Design review: a minibinder against a Barnesiella intestinihominis helix-turn-helix protein

A tryptophan on a β-strand is the landmark of this site on the helix-turn-helix domain-containing protein from Barnesiella intestinihominis. Around it lie an aromatic, lysine-rich helix, a second strand and a loop bearing phenylalanine and proline. All structures and outcomes here are computed, with each change judged from a predicted interface and nothing measured.

Target sequence: MTIEDLSKQVRKIREEKGLTQYNIWKQGMNFGTVNAIESGKNVNLNNFLKYCEIVGIDVTLEEKKQTDNTFNKYKNKRNMNNSNQQICIGKTTDSFEVLKKLCEEKAKSLLLTMDFSSEPTKSVSFWTSDFPELICIGNFFKEKEGNIHYDLDFSQSTL

Starting binder: SIEKEVKQLIRYTKRFLKDEEDNELGHVILFMGADIVKELRKSKSKKAKRLKREVRRIIKSTMRELKKRGAIEIN

In silico complex, binder last:
């Protein structure tokens, strides 16, 4: 948020409330100061806060969350914004071919009951049950024609 | 470096265990842990084997906690 953005917001609020710059002047703030505040000029903070008090604007501070590039990397890489689901299936002692078959069977079963009314895509990760190793990531789709299908990506397996 | 990623994973795990409402962080830990294990398997060094064991413990405890919270399906 820049001072120009802030100046536009406070002016808009004043105008929406039907208050004039004259109304602010009558409360003890000269026109030069009001114009400076509403023009995005660098003004004394006490004058800005007095302007907000006169107009009826609450000013609050929030602690900025630390930017977390690693968190965002993994959130984006794994498509975690779409209703992700994790399923434990099979064991680490099973052959990869057995694990593939278990995941395919479960994916077919999920297609029969999966609800796409909120979103056209969903993601499911499949993990072994005895010790969690990633088997694959499944992506489930509803197309325009209403057809529902899935794709299992085993390339991301930790097995 | 992979050590830096393991250190970050440990910090996420501590934060995750303190915050019962942040299941998204639990999911990040799982996927980050999986990628780290896959990368560590490329090395046969003692250090890589030790780090891999630590990360696997983190994945297991995170999965257990997500199960406890009802955020994971067991088939």
């Amino acid at each position: 948020m820049t001072i120009e953005d802030l100046s536009k917001q406070v002016r808009k609020i004043r105008e929406e409330k039907g208050l004039t710059q004259y109304n602010i002047w009558k409360q003890g703030m000269n026109f030069g100061t009001v114009n400076a505040i509403e023009s995005g000029k660098n003004v004394n903070l006490n004058n800005f806060l007095k302007y907000c008090e006169i107009v009826g604007i609450d000013v609050t501070l929030e602690e900025k969350k630390q930017t977390d590039n690693t968190f965002n990397k993994y959130k984006n890489k794994r498509n975690m914004n779409n209703s992700n689901q994790q399923i434990c299936i099979g064991k680490t002692t099973d052959s990869f071919e057995v694990l593939k078959k278990l995941c395919e069977e479960k994916a077919k079963s999920l297609l029969l009951t999966m609800d796409f009314s909120s979103e056209p895509t969903k993601s499911v990760s499949f993990w072994t049950s005895d010790f969690p190793e990633l088997i694959c990531i499944g992506n489930f789709f509803k197309e325009k024609e209403g057809n529902i299908h899935y794709d299992l990506d085993f390339s991301q397996s930790t097995l | 470096s992979i050590e830096k990623e393991v250190k970050q994973l440990i910090r996420y795990t501590k934060r995750f265990l303190k915050d019962e409402e942040d299941n998204e962080l639990g999911h990040v830990i799982l996927f980050m842990g999986a990628d780290i294990v896959k990368e560590l398997r490329k090395s046969k060094s003692k250090k890589a084997k030790r780090l891999k064991r630590e990360v696997r413990r983190i994945i297991k405890s995170t999965m257990r906690e997500l199960k406890k919270r009802g955020a994971i399906e067991i088939n």

The 75-residue binder starts with its second helix across the target's Phe71, Tyr74 and Trp127, the landmark tryptophan. Its tail pairs with the target strand at Gln86 and Cys88. Every substitution is made in the incumbent, the best binder so far.

1. Carrying serine in place of Val28 and glutamine in place of Arg56, the complex is predicted to be less stable than the starting one. Val28 packs against the target's Phe71 and Met80, while Arg56 touches its Phe131 and pairs with its Glu133. The candidate has no reliable placement, so either lost packing or lost charge could be responsible.

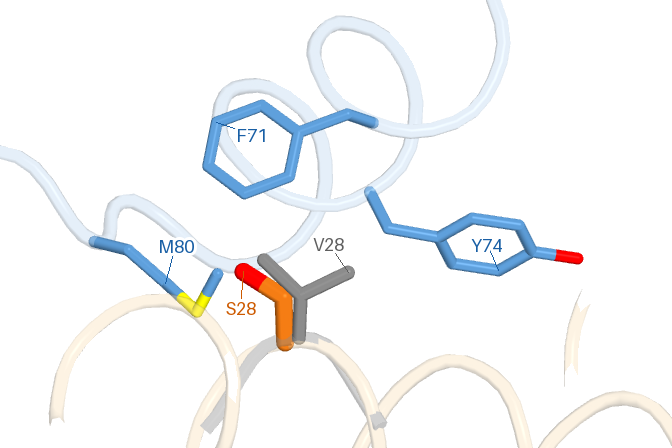
Serine in place of Val28, overlaid on the earlier pose near target Phe71, Tyr74 and Met80, with the old side chain gray, the new one orange and target residues blue. Only one of the repeated predictions is pictured each time, with dashes for its possible hydrogen bonds; the text follows the consensus of the predictions, so the two can differ.

2. If we introduce phenylalanine in place of His27 and glutamate in place of Asp35, we expect tighter binding. The new ring stays against the target's Gln86 but gives up histidine's hydrogen bond there and its contact with Met80. Glu35 keeps the salt bridges to target Lys77 and Arg78. The pose shifts, bringing binder Ala34 and Val37 onto target Phe131 and binder Lys38 to target Glu133, which may explain the gain. This candidate becomes the incumbent.

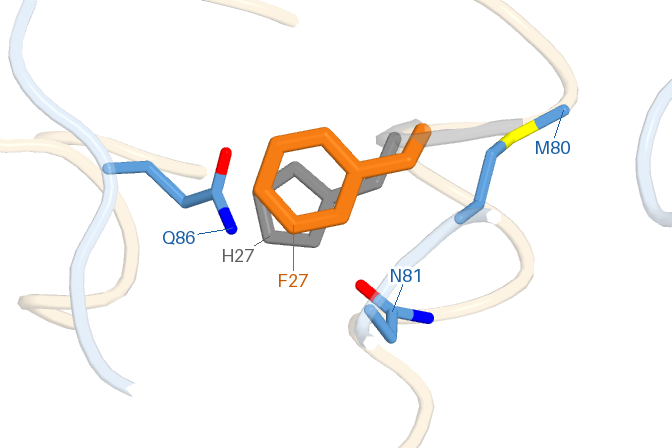
Phenylalanine in place of His27, with target Met80, Asn81 and Gln86.

3. According to the prediction, the candidate with isoleucine in place of both Glu35 and Val37 binds worse than the incumbent. Ile35 still rests on the target's Tyr74 but cannot form salt bridges with Lys77 and Arg78. Ile37 loses valine's contact with target Phe131.

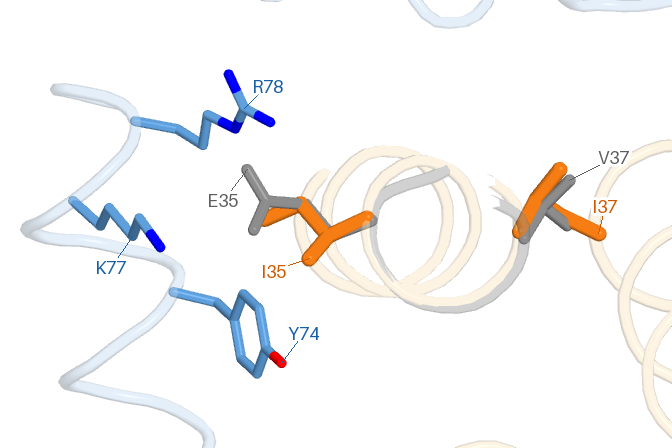
Isoleucine in place of Glu35 and Val37, with target Tyr74, Lys77 and Arg78 and the old binder overlaid on the new pose.

4. Lysine in place of Arg15, leucine in place of Val37 and serine in place of Lys38 yield a much looser binder in the model. Arg15 only grazes the target, so the likelier costs lie on the second helix. Ser38 forfeits the salt bridge to target Glu133, and both Leu37 and binder Ala34 come off target Phe131.

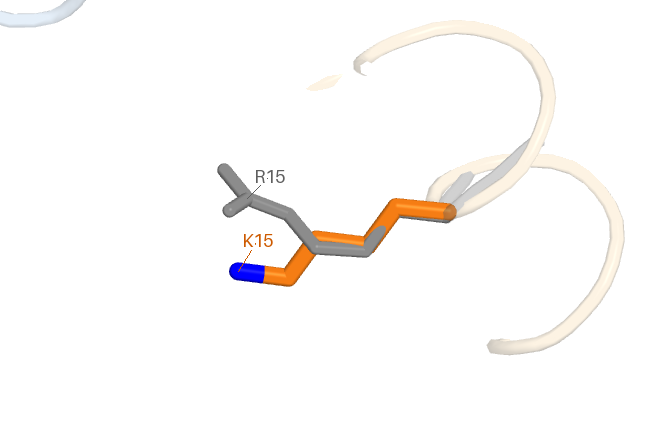
Lysine in place of Arg15, with the old binder overlaid on the new pose and no target residue near enough to draw.

5. Alanine in place of Leu30, with serine in place of Met63, greatly weakens predicted binding. In the incumbent these side chains reach the target's Pro132 and Ser129, respectively. The model cannot settle on a pose, plausibly because the short replacements leave a gap against that loop.

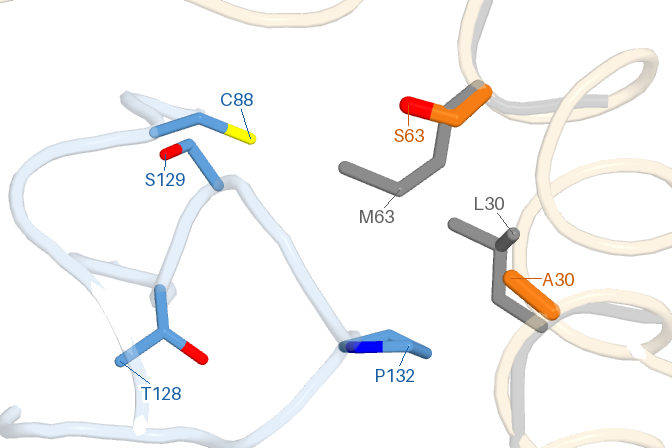
Serine in place of Met63 and alanine in place of Leu30, overlaid on the earlier pose near target Cys88, Ser129 and Pro132.

6. Carrying phenylalanine in place of Leu30, alanine in place of Phe31 and leucine in place of Glu73, the modelled complex appears far less stable than the incumbent's. The candidate enlarges the residue facing target Pro132, removes the ring against target Arg78, Met80 and Trp127, and drops the acid paired with target Lys106. No dependable pose emerges to separate these effects.

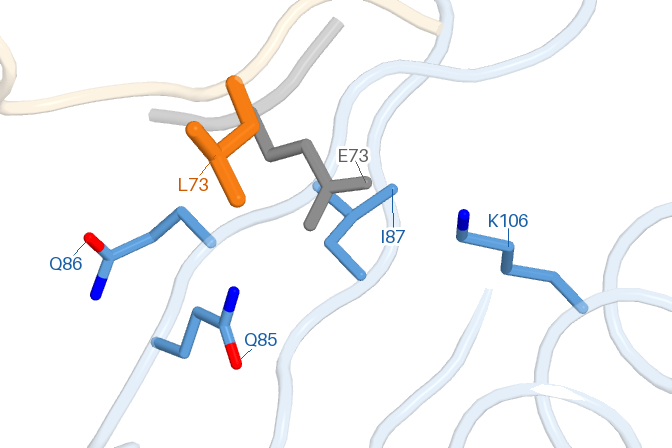
Leucine in place of Glu73, with target Gln85, Gln86, Ile87 and Lys106.

7. If we introduce isoleucine in place of Val37 and glutamine in place of Glu73, we expect much looser binding. Here Ile37 stays on the target's Phe131. Gln73 keeps the backbone pairing but loses the salt bridge to target Lys106 and the contacts with Gln85 and Ile87, making it the likelier cause.

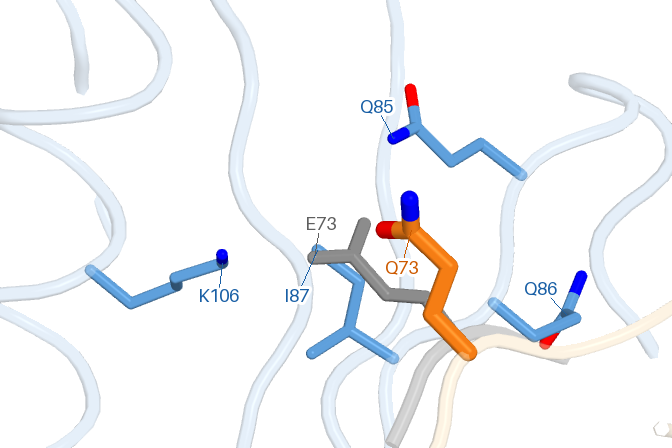
Glutamine in place of Glu73, with target Gln85, Gln86, Ile87 and Lys106.

8. The prediction has the candidate with phenylalanine in place of Glu5 and leucine in place of Val37 binding far worse than the incumbent. Phenylalanine cannot make Glu5's hydrogen bond to target Tyr74, and leucine may fit target Phe131 less well than valine. With the placement uncertain, both explanations are tentative.

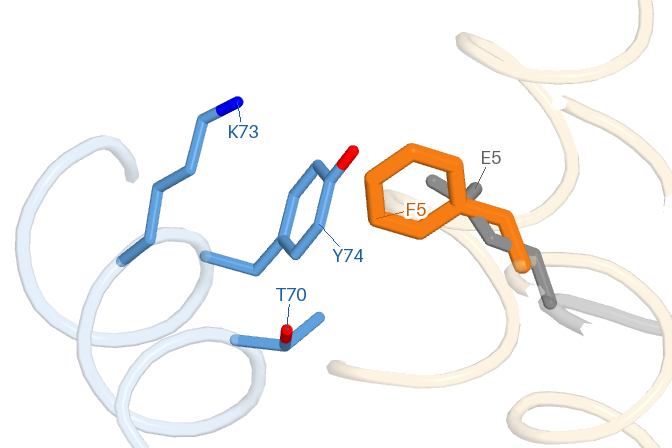
Phenylalanine in place of Glu5, with target Thr70, Lys73 and Tyr74.

9. Aspartate in place of Glu35 and glutamine in place of Ala71 yield a tighter predicted binder. The restored aspartate keeps the salt bridge to target Lys77, loses the one to Arg78 and hydrogen-bonds to Tyr74. Binder Val28 and Phe31 also close onto that tyrosine, while Gln71, like alanine, only brushes target Gln86. The shorter acid may allow a snugger fit, and both substitutions are carried forward.

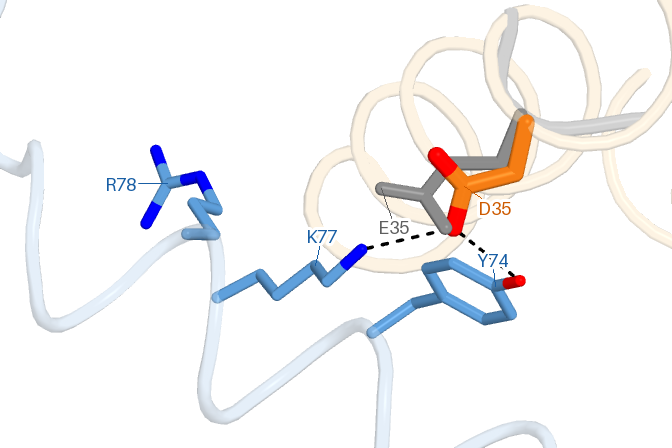
Aspartate in place of Glu35, with target Tyr74, Lys77 and Arg78.

10. Tyrosine in place of Ala34, with arginine in place of Glu54, sharply weakens computed binding. Ala34 sits against the target's Phe131, whereas Glu54 has no lasting target contact. The model finds no convincing pose, and crowding by the tyrosine is a reasonable suspicion.

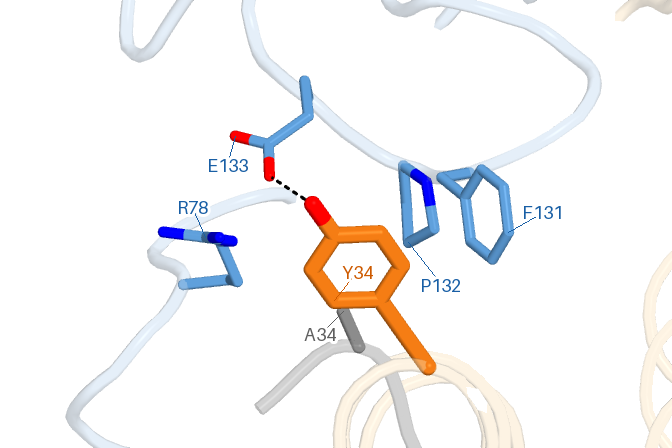
Tyrosine in place of Ala34, with target Arg78, Phe131, Pro132 and Glu133.

11. Carrying tyrosine in place of Ala34 and alanine in place of Gln71, the complex is predicted to be far less stable than the incumbent's. The placement is again unresolved. Gln71 hardly reaches target Gln86, so suspicion stays with the tyrosine.

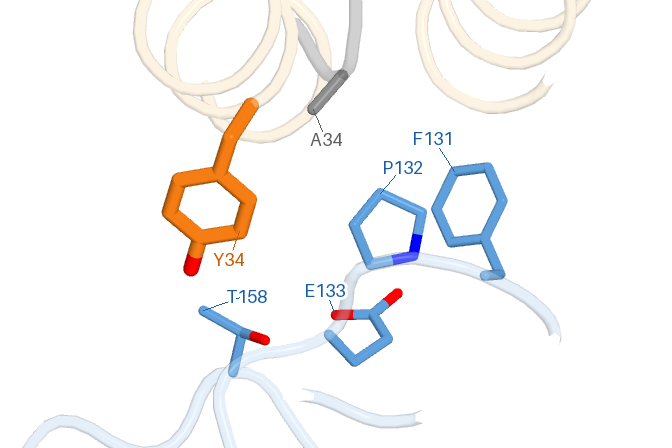
Tyrosine in place of Ala34, with target Phe131, Pro132, Glu133 and Thr158.

12. If we combine tyrosine in place of Ala34, arginine in place of Glu54 and alanine in place of Gln71, we expect much looser binding. This time Tyr34 lies against target Phe131, Pro132 and Glu133 and hydrogen-bonds to the last, while binder Met63 leaves target Cys88. Positions 54 and 71 gain nothing. The tyrosine is common to candidates 10 to 12, suggesting that its bulk costs more than its contacts repay.

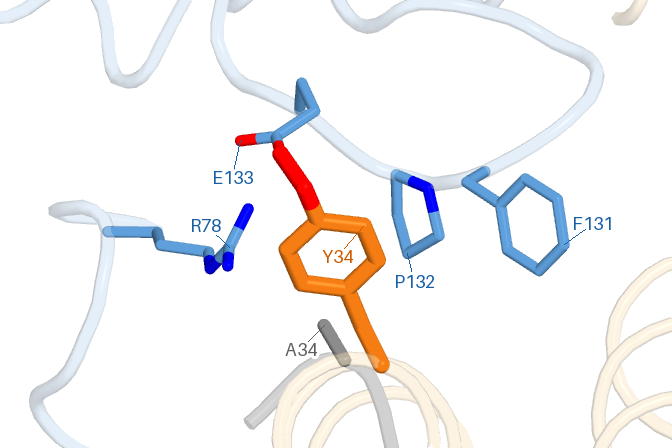
Tyrosine in place of Ala34, with target Arg78, Phe131, Pro132 and Glu133.

13. According to the prediction, the candidate with tyrosine in place of Phe31 and alanine in place of Ile74 binds far worse than the incumbent. Phe31 nests among target Tyr74, Lys77, Arg78 and Trp127, and binder Ile74 covers target Cys88. A buried hydroxyl or the trimmed tail could be costly, but there is no trustworthy pose to tell which.

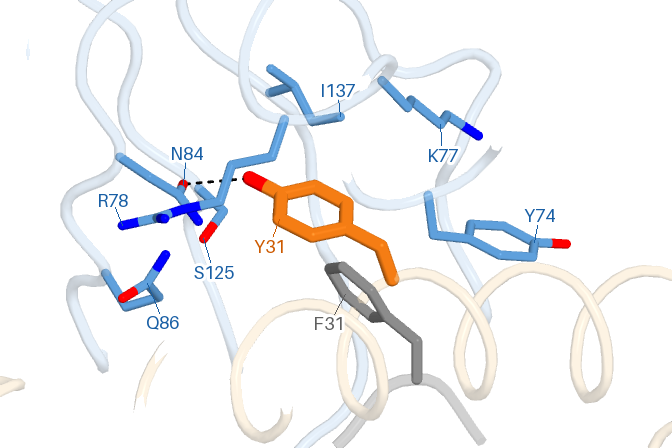
Tyrosine in place of Phe31, with target residues including Tyr74, Lys77 and Arg78.

14. Tryptophan in place of Asp35, with glutamate in place of both Ile74 and Asn75, yields a looser binder in the model. Trp35 touches target Tyr74 but loses the hydrogen bond to it and the salt bridge to Lys77. Binder Glu74 keeps little contact with target Cys88, and the shifted pose takes binder Ala34 and Val37 off target Phe131. A new salt bridge from Glu75 to target Lys106 apparently cannot compensate.

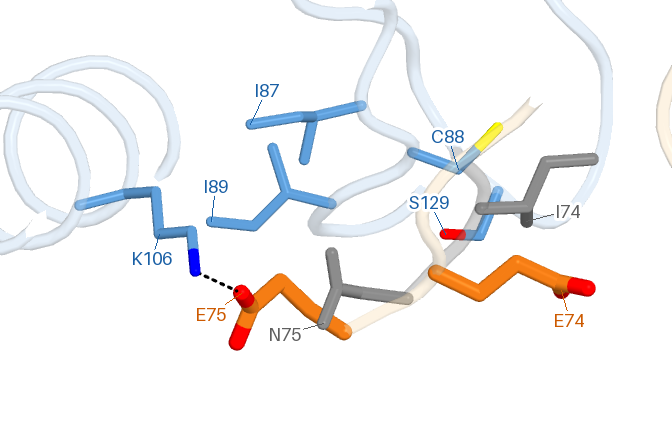
Glutamate in place of Asn75 and Ile74, with target Ile87, Cys88, Ile89 and Lys106.

15. Glutamine in place of Asp35, threonine in place of Val37 and arginine in place of Ile59 together weaken predicted binding. Gln35 loses the polar links to target Tyr74 and Lys77, and Thr37 leaves target Phe131. Arg59 hydrogen-bonds to the backbone of target Pro132 and pairs with Glu133, but binder Lys38 loses its own bridge to that glutamate.

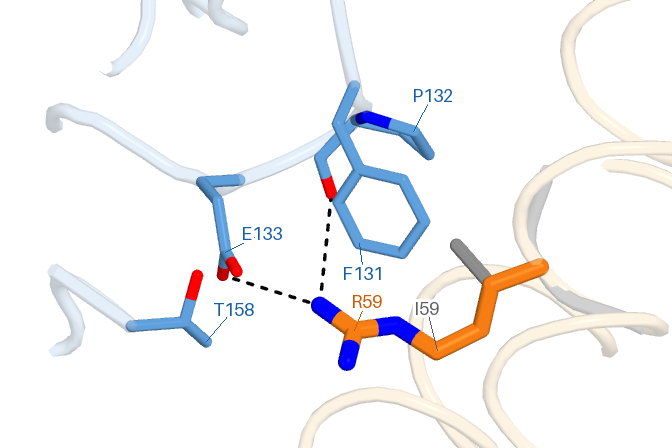
Arginine in place of Ile59, with target Phe131, Pro132 and Glu133 and the old binder overlaid on the new pose.

16. Carrying glutamine in place of Leu25, isoleucine in place of Arg41 and glutamine in place of Glu73, the modelled complex appears far less stable than the incumbent's. Gln25 still meets target Phe71, although binder Glu24 slips off it, and Arg41 has little contact to lose. Gln73 retains the backbone pairing and hydrogen-bonds to target Gln85, so its lost salt bridge to Lys106 is again a plausible cause.

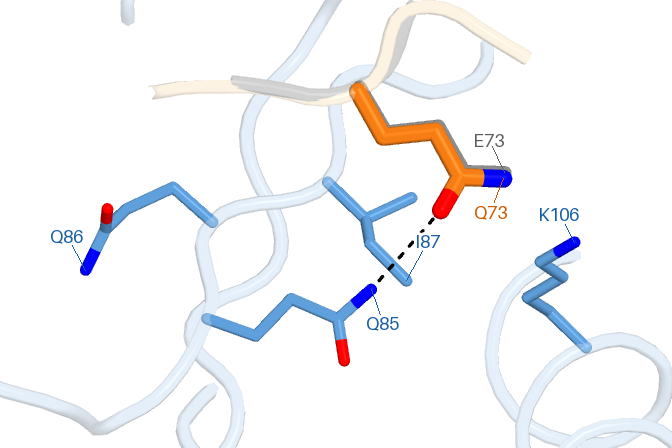
Glutamine in place of Glu73, with target Gln85, Gln86, Ile87 and Lys106.

17. If we introduce phenylalanine in place of Met32 and aspartate in place of Lys46, we expect roughly steady binding. Phe32 covers target Thr70 and Tyr74 just as methionine does, and position 46 stays clear of the target. The incumbent is retained.

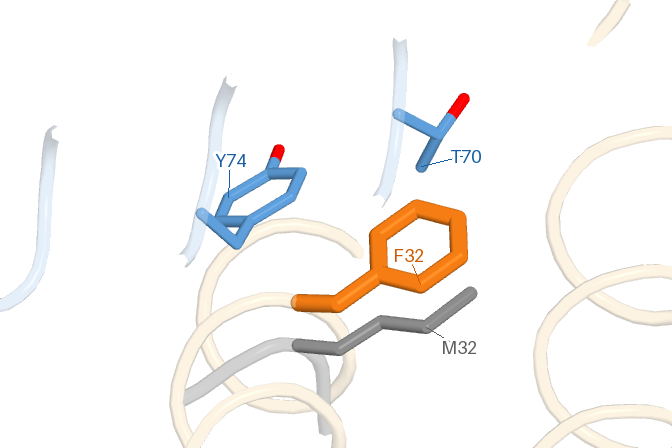
Phenylalanine in place of Met32, with target Thr70 and Tyr74.

18. The prediction has the candidate with glutamate in place of Lys67, alanine in place of Gln71 and isoleucine in place of Asn75 binding better than the incumbent. Ile75 keeps the backbone bond to target Cys88 and extends its packing from Ile89 to Ile87 and Lys106. Position 67 makes no steady contact and position 71 very little, so the strand-friendly, nonpolar isoleucine is the likeliest contributor. All three substitutions are carried forward.

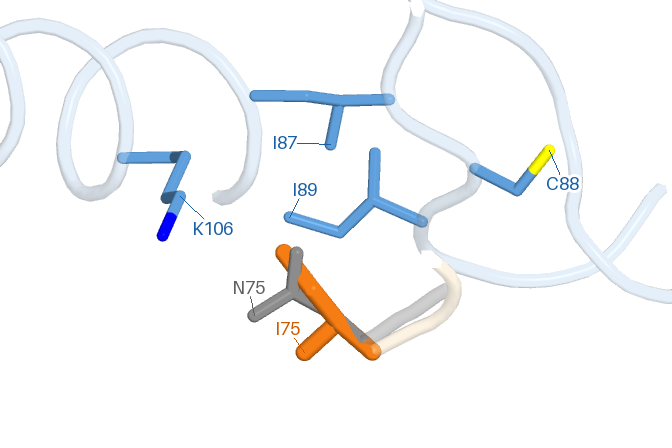
Isoleucine in place of Asn75, with target Ile87, Cys88, Ile89 and Lys106.

19. Methionine in place of Arg56 and glycine in place of Glu73 yield a much looser predicted binder. Met56 gains packing on target Phe131, but binder Lys38 loses target Glu133. Gly73 preserves the backbone pairing, yet it has no side chain for target Lys106 and may make the tail more flexible.

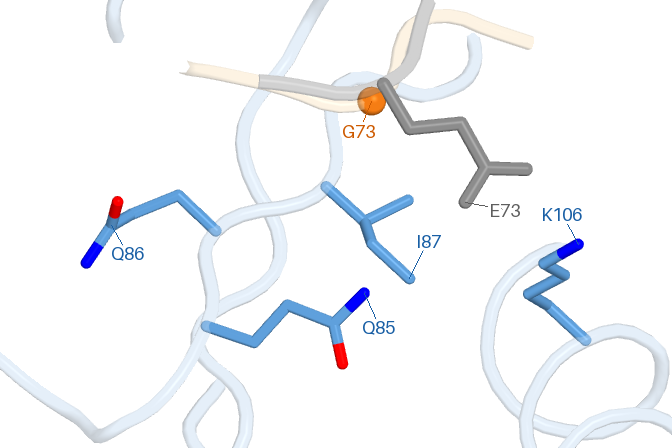
Glycine in place of Glu73, with target Gln85, Gln86, Ile87 and Lys106.

Candidate 18 is the best overall, with a confidently modelled interface and far better predicted binding than the start. Positions 35 and 71 are back to their original residues, leaving Phe27, Glu67 and Ile75 as the net changes.

Final binder: SIEKEVKQLIRYTKRFLKDEEDNELGFVILFMGADIVKELRKSKSKKAKRLKREVRRIIKSTMRELEKRGAIEII

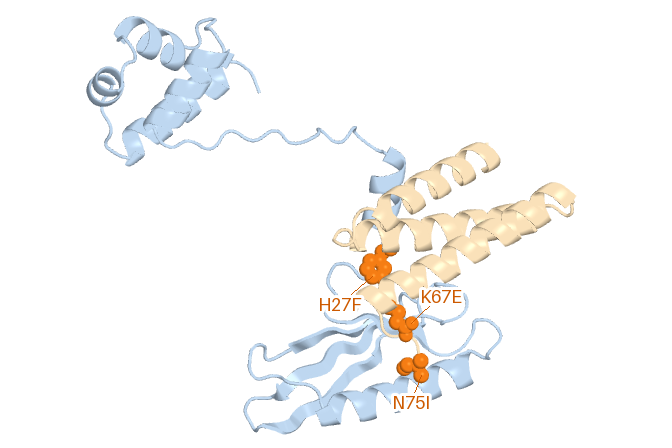
The final complex, with the target pale blue, the binder pale orange and side chains that differ from the start shown as orange spheres.

The predictions favor a mostly nonpolar second helix, with Leu25, Val28 and Met32 against the target's Phe71 and Tyr74, Phe27 against its Met80 and Gln86, and Phe31 reaching its Trp127. Position 32 appears to accept phenylalanine too. Binder position 35 does best as an acid facing target Lys77. The target loop from Ser129 to Glu133 suits the binder's small Ala34 and Val37, nonpolar Leu30, Ile59 and Met63, and positively charged Lys38.

In the tail, the predictions favor backbone pairing with target Gln86 and Cys88, glutamate at binder position 73 for target Lys106, and isoleucine at binder positions 74 and 75. They argue against tyrosine at 34, removing the acid at 35 or 73, replacing Val37, and shrinking the nonpolar anchors. Since every candidate combines substitutions, each of these preferences remains an inference.